The target is an antitoxin Xre/MbcA/ParS-like toxin-binding domain-containing protein from Mesorhizobium.

Target sequence, possibly one domain of the protein: MNSPTRGALALDNLELRDRFVSEVPQLTSAEIGAQAGLKTKNPYATAARWKKAGNIFSVQHRGKEYFPAFQFREGRPHPTIKKALGALPPRLSAWQRAFWFMSTNGWLADKAPADMLDDPQSIIAAAEREGEEVVG

Starting nanobody, numbered sequentially along its chain: QVQLQESGGGLVQAGGSLRLSCAASGNISLIRNMGWYRQAPGKEREFVAAIYLSGRTYYADSVKGRFTISRDNAKNTVYLQMNSLKPEDTAVYYCASIMRGYWGQGTQVTVSS

Structure prediction before any mutation:
């Protein structure tokens, strides 16, 4: 049985970031605002507010900000995202969080966290495991 | 040890429809979140649509409302229904396992004006 997610966190590099941005569905701040359907004059305000509140996360790549689309349901953040972000070690970078969500995870029966957002208990438990010291 | 094979491409007039299929074989437990991507001549490959293991779907803005991704897990096949096709949709279409490194060989879609 493989150690959960250790390899994914160790493989953060520019090629993997390029692949993530090109392969994983992404939204821009303006697209988030449009999909939210809230009455606001600033099309970027909704994404900024949700990010500051910890409801969503973004990654920065080649000078652009991307928001992985799996975070949203019906134009709103999925509640499990905030729970997972709160349970992950705070020292993880934005990219380490992004790779965690998309990598198979042994604590999740080799499913990726992005596949299991409707099971918050399993997600939270797996996220807490990332804070545990790995004794190898 | 996974193979992905696209089919269903071809030549179609603008406004027409095509349905692409992506059949998976081999160790299908490695097939999770799937996506369609396209590459027109002289352009970078771009995201078109994705379907996650949960059944969640995602679309590029340029295809929303016109394209529908679906999957049949019993057949290990992912589909892309393309309606209201435009000349700008002309490209080689690839299916892939998102972030897992398995790609199909591509199928040509050509939309004539």
């Amino acid at each position: 049985m493989n150690s959960p997610t250790r390899g994914a966190l160790a493989l953060d590099n520019l090629e993997l970031r390029d692949r993530f941005v090109s392969e994983v569905p992404q939204l821009t701040s303006a697209e988030i605002g449009a999909q939210a359907g809230l009455k606001t004059k600033n099309p970027y305000a909704t994404a900024a507010r949700w990010k500051k509140a910890g409801n969503i996360f973004s990654v920065q790549h080649r000078g652009k900000e991307y928001f992985p689309a799996f975070q949203f349901r019906e134009g709103r953040p999925h509640p499990t995202i905030k729970k997972a972000l709160g349970a992950l070690p705070p020292r993880l970078s934005a990219w380490q969080r992004a790779f965690w969500f998309m990598s198979t995870n042994g604590w999740l029966a080799d499913k990726a966290p992005a596949d299991m957002l409707d099971d918050p208990q399993s997600i939270i438990a797996a996220a807490e495991r990332e804070g545990e010291e790995v004794v190898g | 040890q996974v193979q992905l094979q696209e089919s269903g491409g071809g030549l179609v007039q603008a406004g027409g429809s095509l349905r692409l299929s992506c059949a998976a074989s081999g160790n299908i437990s490695l097939i999770r979140n799937m996506g369609w991507y396209r590459q027109a001549p002289g352009k970078e490959r771009e995201f078109v649509a994705a379907i996650y293991l949960s059944g969640r779907t995602y679309y590029a803005d340029s295809v929303k409302g016109r394209f529908t991704i679906s999957r049949d897990n019993a057949k290990n096949t992912v589909y892309l229904q393309m309606n209201s096709l435009k000349p700008e949709d002309t490209a080689v279409y690839y299916c892939a396992s998102i972030m897992r490194g398995y790609w199909g060989q591509g199928t040509q879609v050509t939309v004539s004006s």

Every structure and every verdict on binding here comes from computation, not from experiment.

Do R56E and Y58R, made together in the binder's CDR2, reduce its predicted affinity? In the template, meaning the best design so far, R56 sits near the target's like-charged R73, and Y58 rests against the target's P25, A69 and F70.

Yes, they reduce it sharply, and the template stays. No reliable pose emerges. Putting a charge where an aromatic ring meets three nonpolar residues could be costly, but this round cannot separate the two edits.

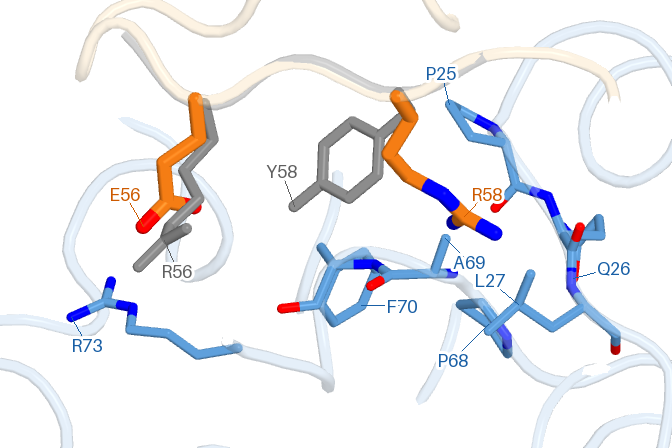
R56E and Y58R near the target's P25, A69, F70 and R73, with old side chains in gray, new ones in orange and target residues in blue. The close-ups each come from a single predicted structure, whose polar contacts are dashed; the text follows the consensus of the predictions, so the two can differ.

Would the M99R variant be expected to bind better or worse than the template? M99, in CDR3, lies against the target's L16, R19, F20, E23 and V24, and its backbone forms hydrogen bonds to R19 and E23.

Far worse, by the prediction, and the edit is dropped. The complex can no longer be modelled with confidence. Methionine probably suits this largely greasy patch, where arginine's charged tip would be hard to accommodate even with the target's E23 nearby.

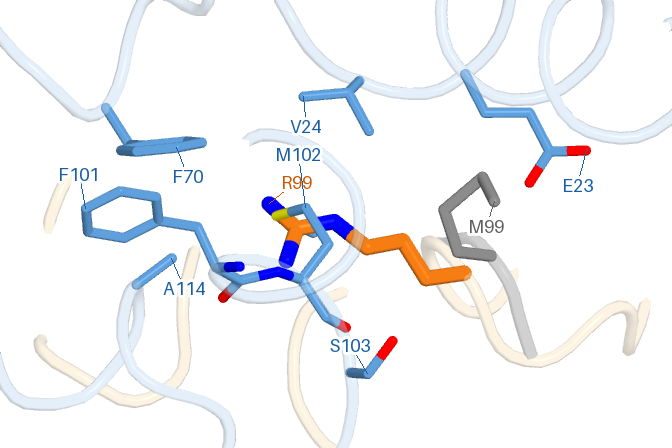
M99R with the target's E23, V24, F70 and M102.

I'm curious whether R100T leaves the target more firmly bound in the model. What happens when this CDR3 arginine, which only grazes the target's R19 and T104, becomes threonine?

The target is predicted to be held more firmly, and R100T enters the template. T100 makes only glancing contact with the target's R19 and E23. Elsewhere, the binder's R32 comes to rest on the target's T104, while the binder's M99 loses touch with the target's L16. Removing a positive charge near R19 may help, though the small shifts around it could matter too.

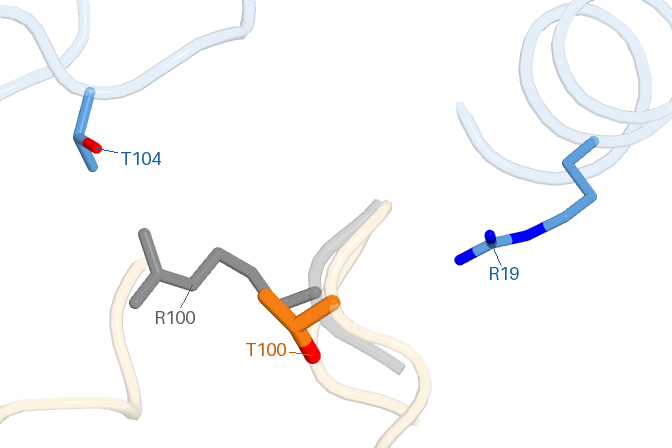
R100T with the target's R19 and T104.

Is Y58F likely to improve, impair or maintain binding? It takes the hydroxyl off the CDR2 ring that covers the target's P25, A69 and F70.

It improves predicted binding and is carried forward. F58 covers the same three residues, and the binder's R56 gains hydrogen bonds to the target's backbone at F70 and F72. The ring appears sufficient for this nonpolar patch, and the gain may come through that neighbouring arginine.

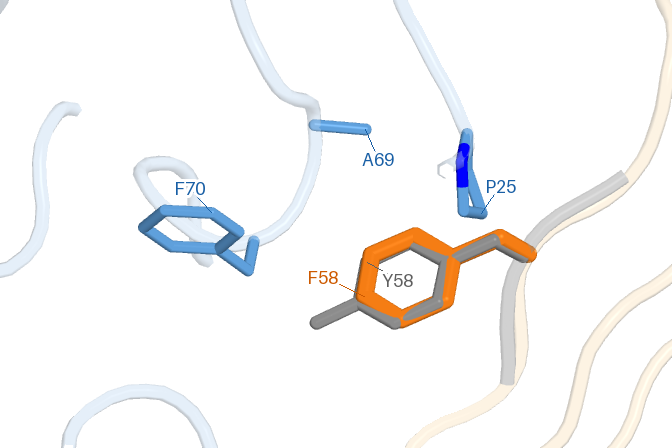
Y58F with the target's P25, A69 and F70.

Does I98K lower the binder's computed affinity? I98, in CDR3, presses against the target's E23 and V24.

Yes, it lowers it greatly, and I98 stays. The variant has no dependable pose. Lysine might seem a natural partner for the target's E23, but the position probably calls for compact nonpolar packing, which a long, charged side chain supplies poorly.

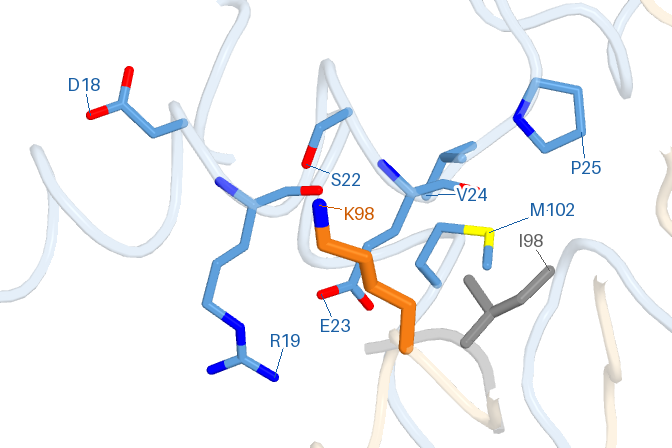
I98K with the target's R19, E23, V24 and P25.

Would a variant carrying both S97T and I98Y be predicted to bind better or worse than the template? In CDR3, S97 scarcely reaches the target's E23, while I98 sits on E23 and V24.

Much worse, in the model, so neither edit is kept. No convincing complex forms. Tyrosine may be too bulky for the space isoleucine fills, or threonine's extra methyl may disturb the base of the loop, and the paired result does not say which.

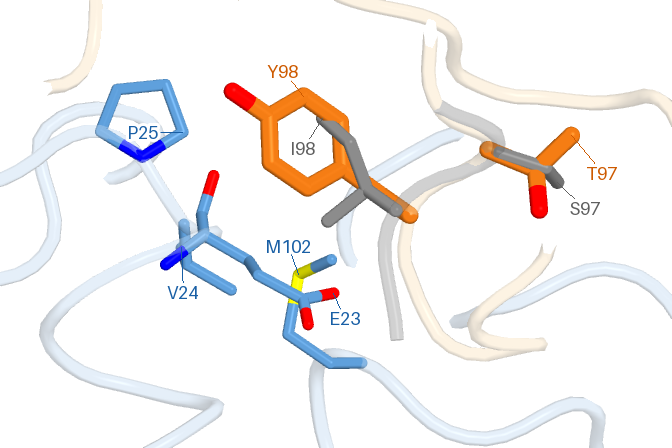
S97T and I98Y with the target's E23, V24, P25 and M102.

Does F58M leave the target more firmly bound in the prediction? The template's F58 lays its ring across the target's P25, A69 and F70.

No, far less firmly, and the edit is discarded. The model finds no trustworthy placement for the binder. Methionine is nonpolar too, so greasiness alone seems insufficient: a flat, rigid ring probably fits against proline and phenylalanine in a way a flexible chain cannot.

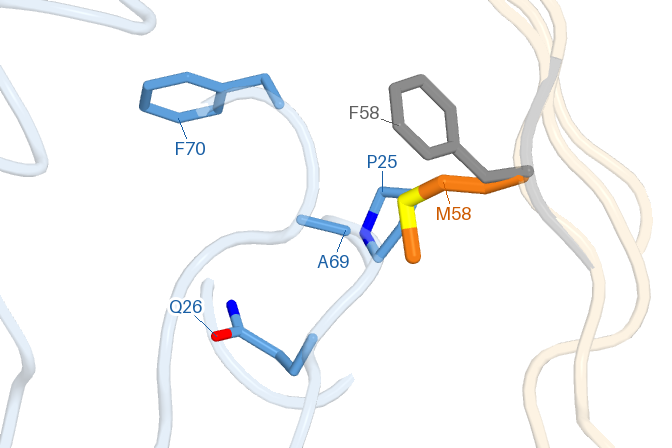
F58M with the target's P25, Q26, A69 and F70.

What is the estimate for S97D: does it improve, impair or maintain binding? The binder's S97 makes only faint contact with the target's E23.

It severely impairs predicted binding, and serine remains. With no reliable pose and so little contact to lose, the contacts do not explain the result. Aspartate might repel the target's E23 or alter the shape of CDR3.

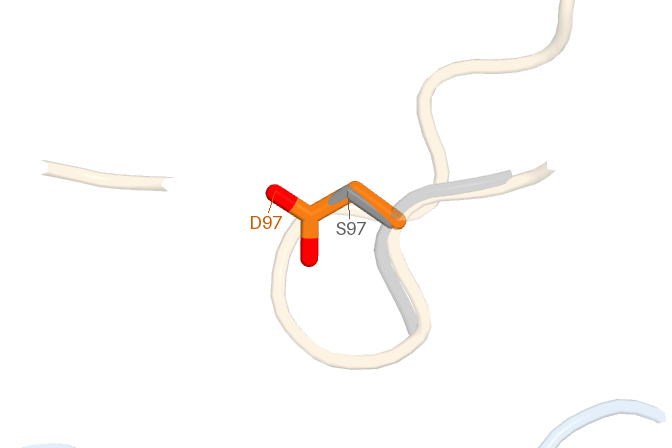
S97D, with no target residue close enough to be drawn.

Does I98E reduce the modelled affinity? It puts an acid in place of the CDR3 isoleucine that leans on the target's E23 and V24.

Yes, by a wide margin, and the template is unchanged. Again the binder cannot be placed with confidence. Repulsion from E23 may contribute, but lysine fares badly here as well, so the loss of snug nonpolar packing is the likelier common cause.

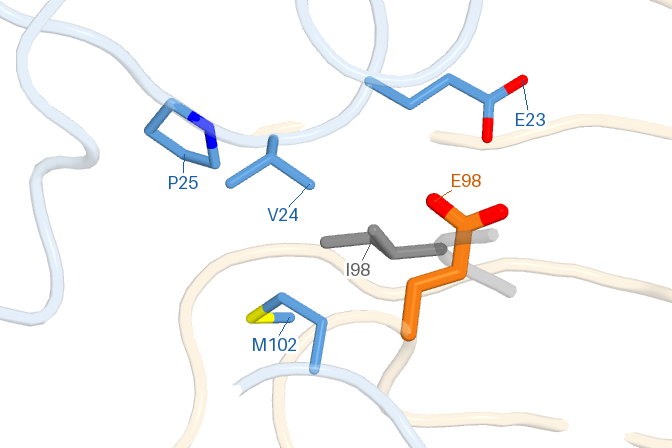
I98E with the target's E23, V24, P25 and M102.

Would Y52L be expected to bind better or worse than the template? In the current model, Y52 of CDR2 nestles against the target's P25 and M102.

Far worse, according to the prediction, and Y52 is retained. The leucine variant yields no credible pose. Leucine is hydrophobic but shorter and not flat, and it may be unable to span the two target residues as tyrosine does.

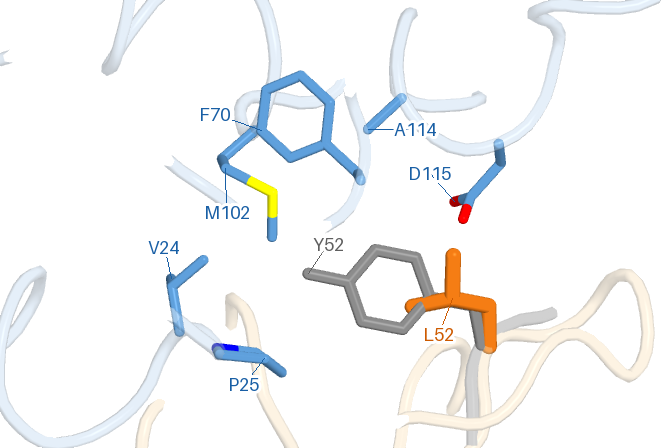
Y52L with the target's P25, F70, M102 and A114.

I'd like to know about Y52N, which puts a small amide where the binder's ring meets the target's P25 and M102. Is the target predicted to be held more firmly?

No, it is predicted to be held much less firmly, and the edit is set aside. The binder's position is again left uncertain. Asparagine offers polar groups but little surface for proline and methionine. Taken with leucine, this suggests that the large ring is what matters.

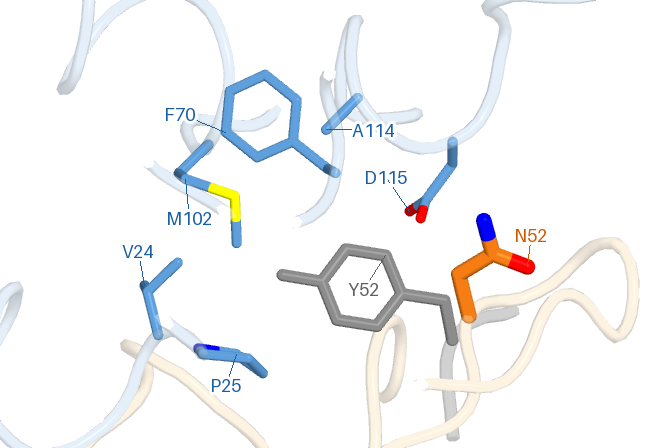
Y52N with the target's V24, P25, F70 and M102.

Are R32K and R56Q together likely to improve, impair or maintain binding? R32, in CDR1, touches the target's T104 and hydrogen-bonds to the backbone of its D110. R56, in CDR2, bonds to the target's backbone at F70 and F72 and lies against F70 and the like-charged R73.

They improve predicted binding, and both join the template. K32 only brushes the target's D110. Q56 keeps the bond to the F72 backbone, and both rests on R73 and hydrogen-bonds to it. Trading charge repulsion for a hydrogen bond is a plausible benefit, although this round alone cannot assign credit to either edit.

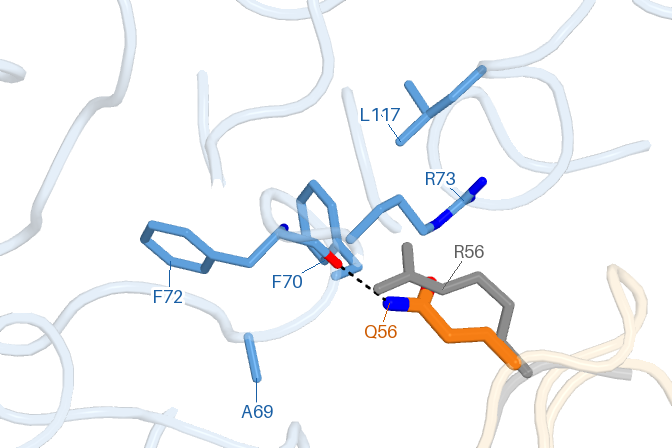
R56Q with the target's F70, F72 and R73.

Does F58Y reduce the predicted affinity? It returns the hydroxyl to the binder's ring over the target's P25, A69 and F70, this time alongside K32 and Q56.

No, it leaves it about as it is, and the template keeps F58. Y58 covers the same residues, though the binder's Q56 loses its bond to the target's F72 backbone. Either ring seems to serve, so phenylalanine's earlier advantage may depend on its neighbours.

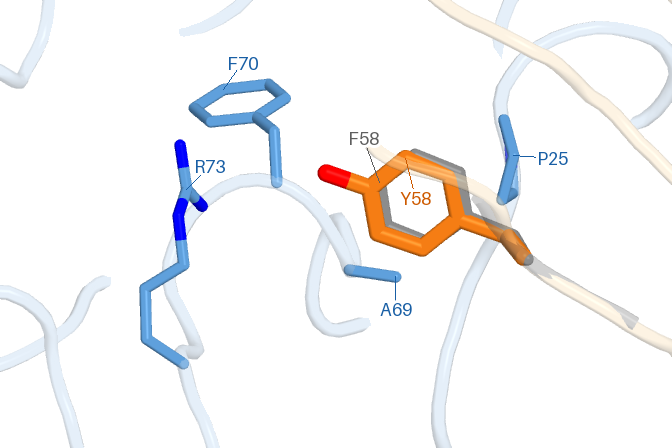
F58Y with the target's P25, A69, F70 and R73.

Would the Q56M variant bind better or worse than the template in the model? The binder's Q56 lies along the target's R73 and hydrogen-bonds to both R73 and the F72 backbone.

Worse, as predicted, so glutamine stays. M56 still rests on the target's R73 but makes neither hydrogen bond. The two side chains are similar in length, which suggests that this site rewards the polar amide as well as the packing.

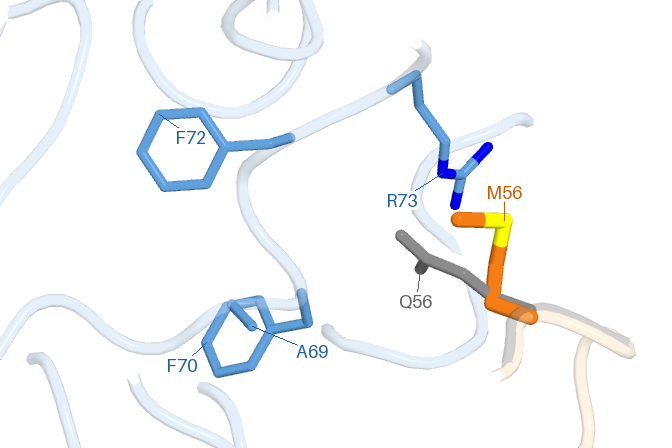
Q56M with the target's A69, F70, F72 and R73.

I wonder about L53I: does it leave the target more firmly bound in the computed complex? L53, in CDR2, contacts the target's K111 and D115, and its backbone hydrogen-bonds to D115.

No, less firmly, and the edit is not taken up. I53 still touches the target's D115, but the K111 contact and the backbone bond are gone. Isoleucine branches closer to the main chain, which may shorten its reach and nudge the loop out of bonding position.

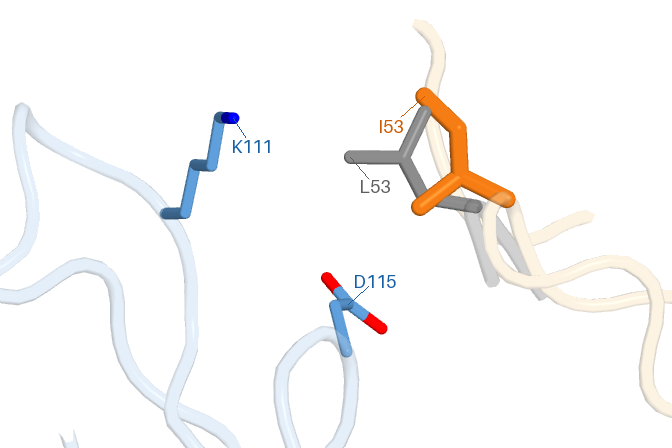
L53I with the target's K111 and D115.

Should Y52G be expected to improve, impair or maintain binding? It removes the whole CDR2 side chain, which in this template meets the target's P25, F70 and M102.

It greatly impairs predicted binding, and tyrosine is kept. No well-defined pose results. Glycine presumably leaves a gap over the nonpolar surface and may loosen the loop. Like leucine and asparagine, it has nothing to stand in for the ring.

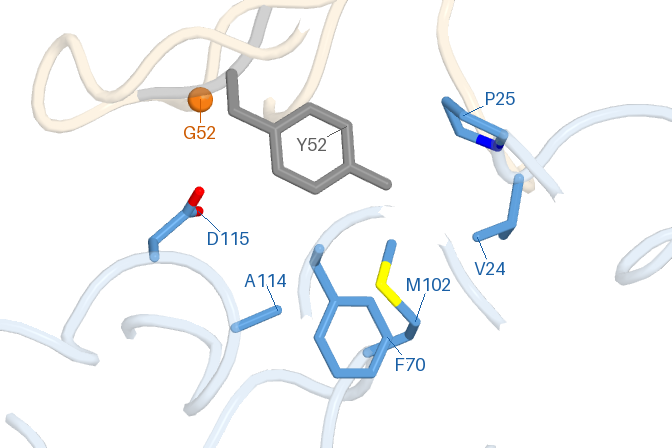
Y52G with the target's P25, F70, M102 and A114.

Do N33S and Q56R together reduce the computed affinity? N33, in CDR1, hydrogen-bonds to the target's D115, while Q56, in CDR2, rests on the target's R73 and bonds to it and to the F72 backbone.

Yes, they reduce it steeply, and both are left behind. The model cannot settle on a pose. Serine may be too short to reach D115, and arginine brings a positive charge back beside R73, but this round does not divide the cost between them.

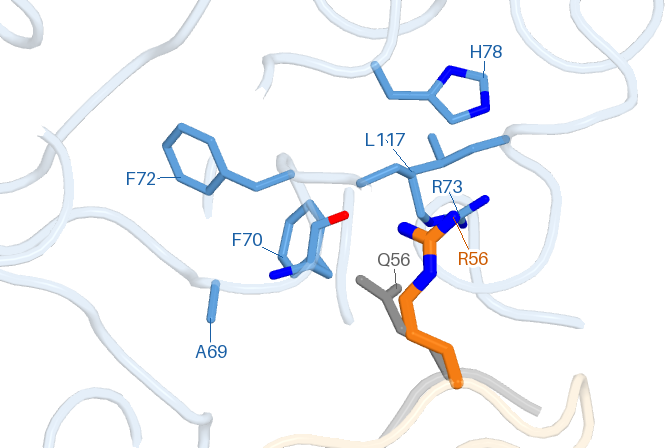
Q56R with the target's F70, F72, R73 and H78.

Would Q56R alone be predicted to bind better or worse than the template? The binder keeps N33 and gives up only the glutamine that bonds to the target's R73 and F72 backbone.

Worse, in the prediction, and Q56 remains. R56 bonds to the target's backbone at F70 and F72 and lies against R73, but it sets like charges side by side, which probably outweighs those bonds. This supports glutamine as a contributor to the earlier paired gain. The drop is also milder than with N33S included, suggesting that the binder's N33 matters, at least alongside R56.

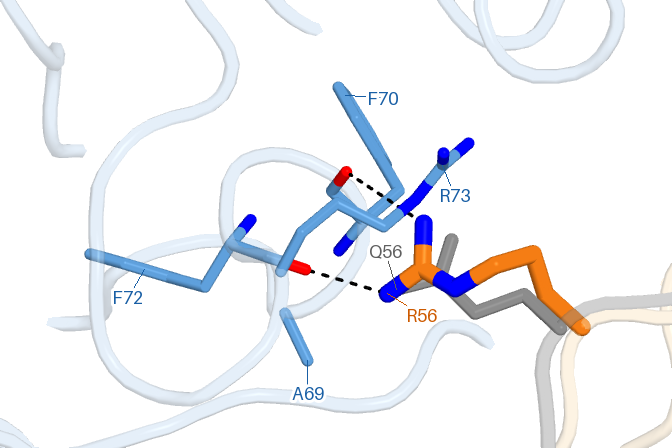
Q56R with the target's A69, F70, F72 and R73.

Which design comes out best overall? It is the template carrying R32K, R56Q, Y58F and R100T, which has a confidently modelled interface and is predicted to bind far better than the starting nanobody.

Its sequence is: QVQLQESGGGLVQAGGSLRLSCAASGNISLIKNMGWYRQAPGKEREFVAAIYLSGQTFYADSVKGRFTISRDNAKNTVYLQMNSLKPEDTAVYYCASIMTGYWGQGTQVTVSS

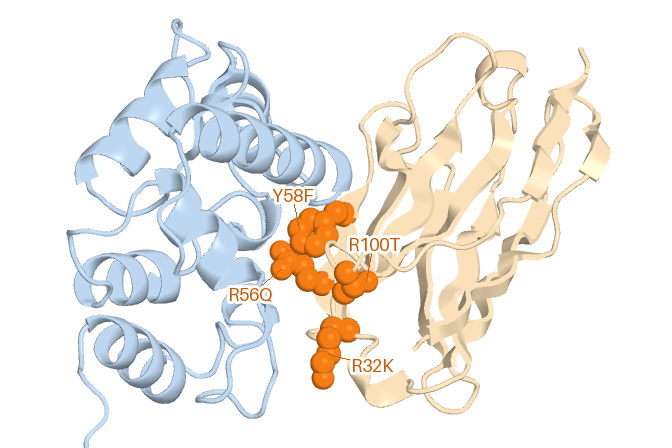
The whole final complex, with the target in pale blue, the binder in pale orange and the side chains that differ from the start as orange spheres.

What does this target want from a binder? The predictions favor aromatic rings over its nonpolar surface around P25 and F70: tyrosine at binder position 52, and phenylalanine or tyrosine at 58. They also favor keeping the binder's I98 and M99 against the target's E23 and V24, with M99 extending to L16, R19 and F20. The binder's framework adds F47 on the target's P25, and Y37 and W103 on its E23, though none of these is tested.

Around that core, the predictions favor a neutral hydrogen-bonding glutamine at binder position 56, beside the target's R73, and threonine over arginine at 100. Near the target's D115 they favor leucine at binder position 53 and, less certainly, asparagine at 33. They argue against charges at 98 or 99, aspartate at 97, and non-aromatic replacements at 52 or 58. Even a swap as mild as isoleucine for leucine at 53 carries a predicted cost.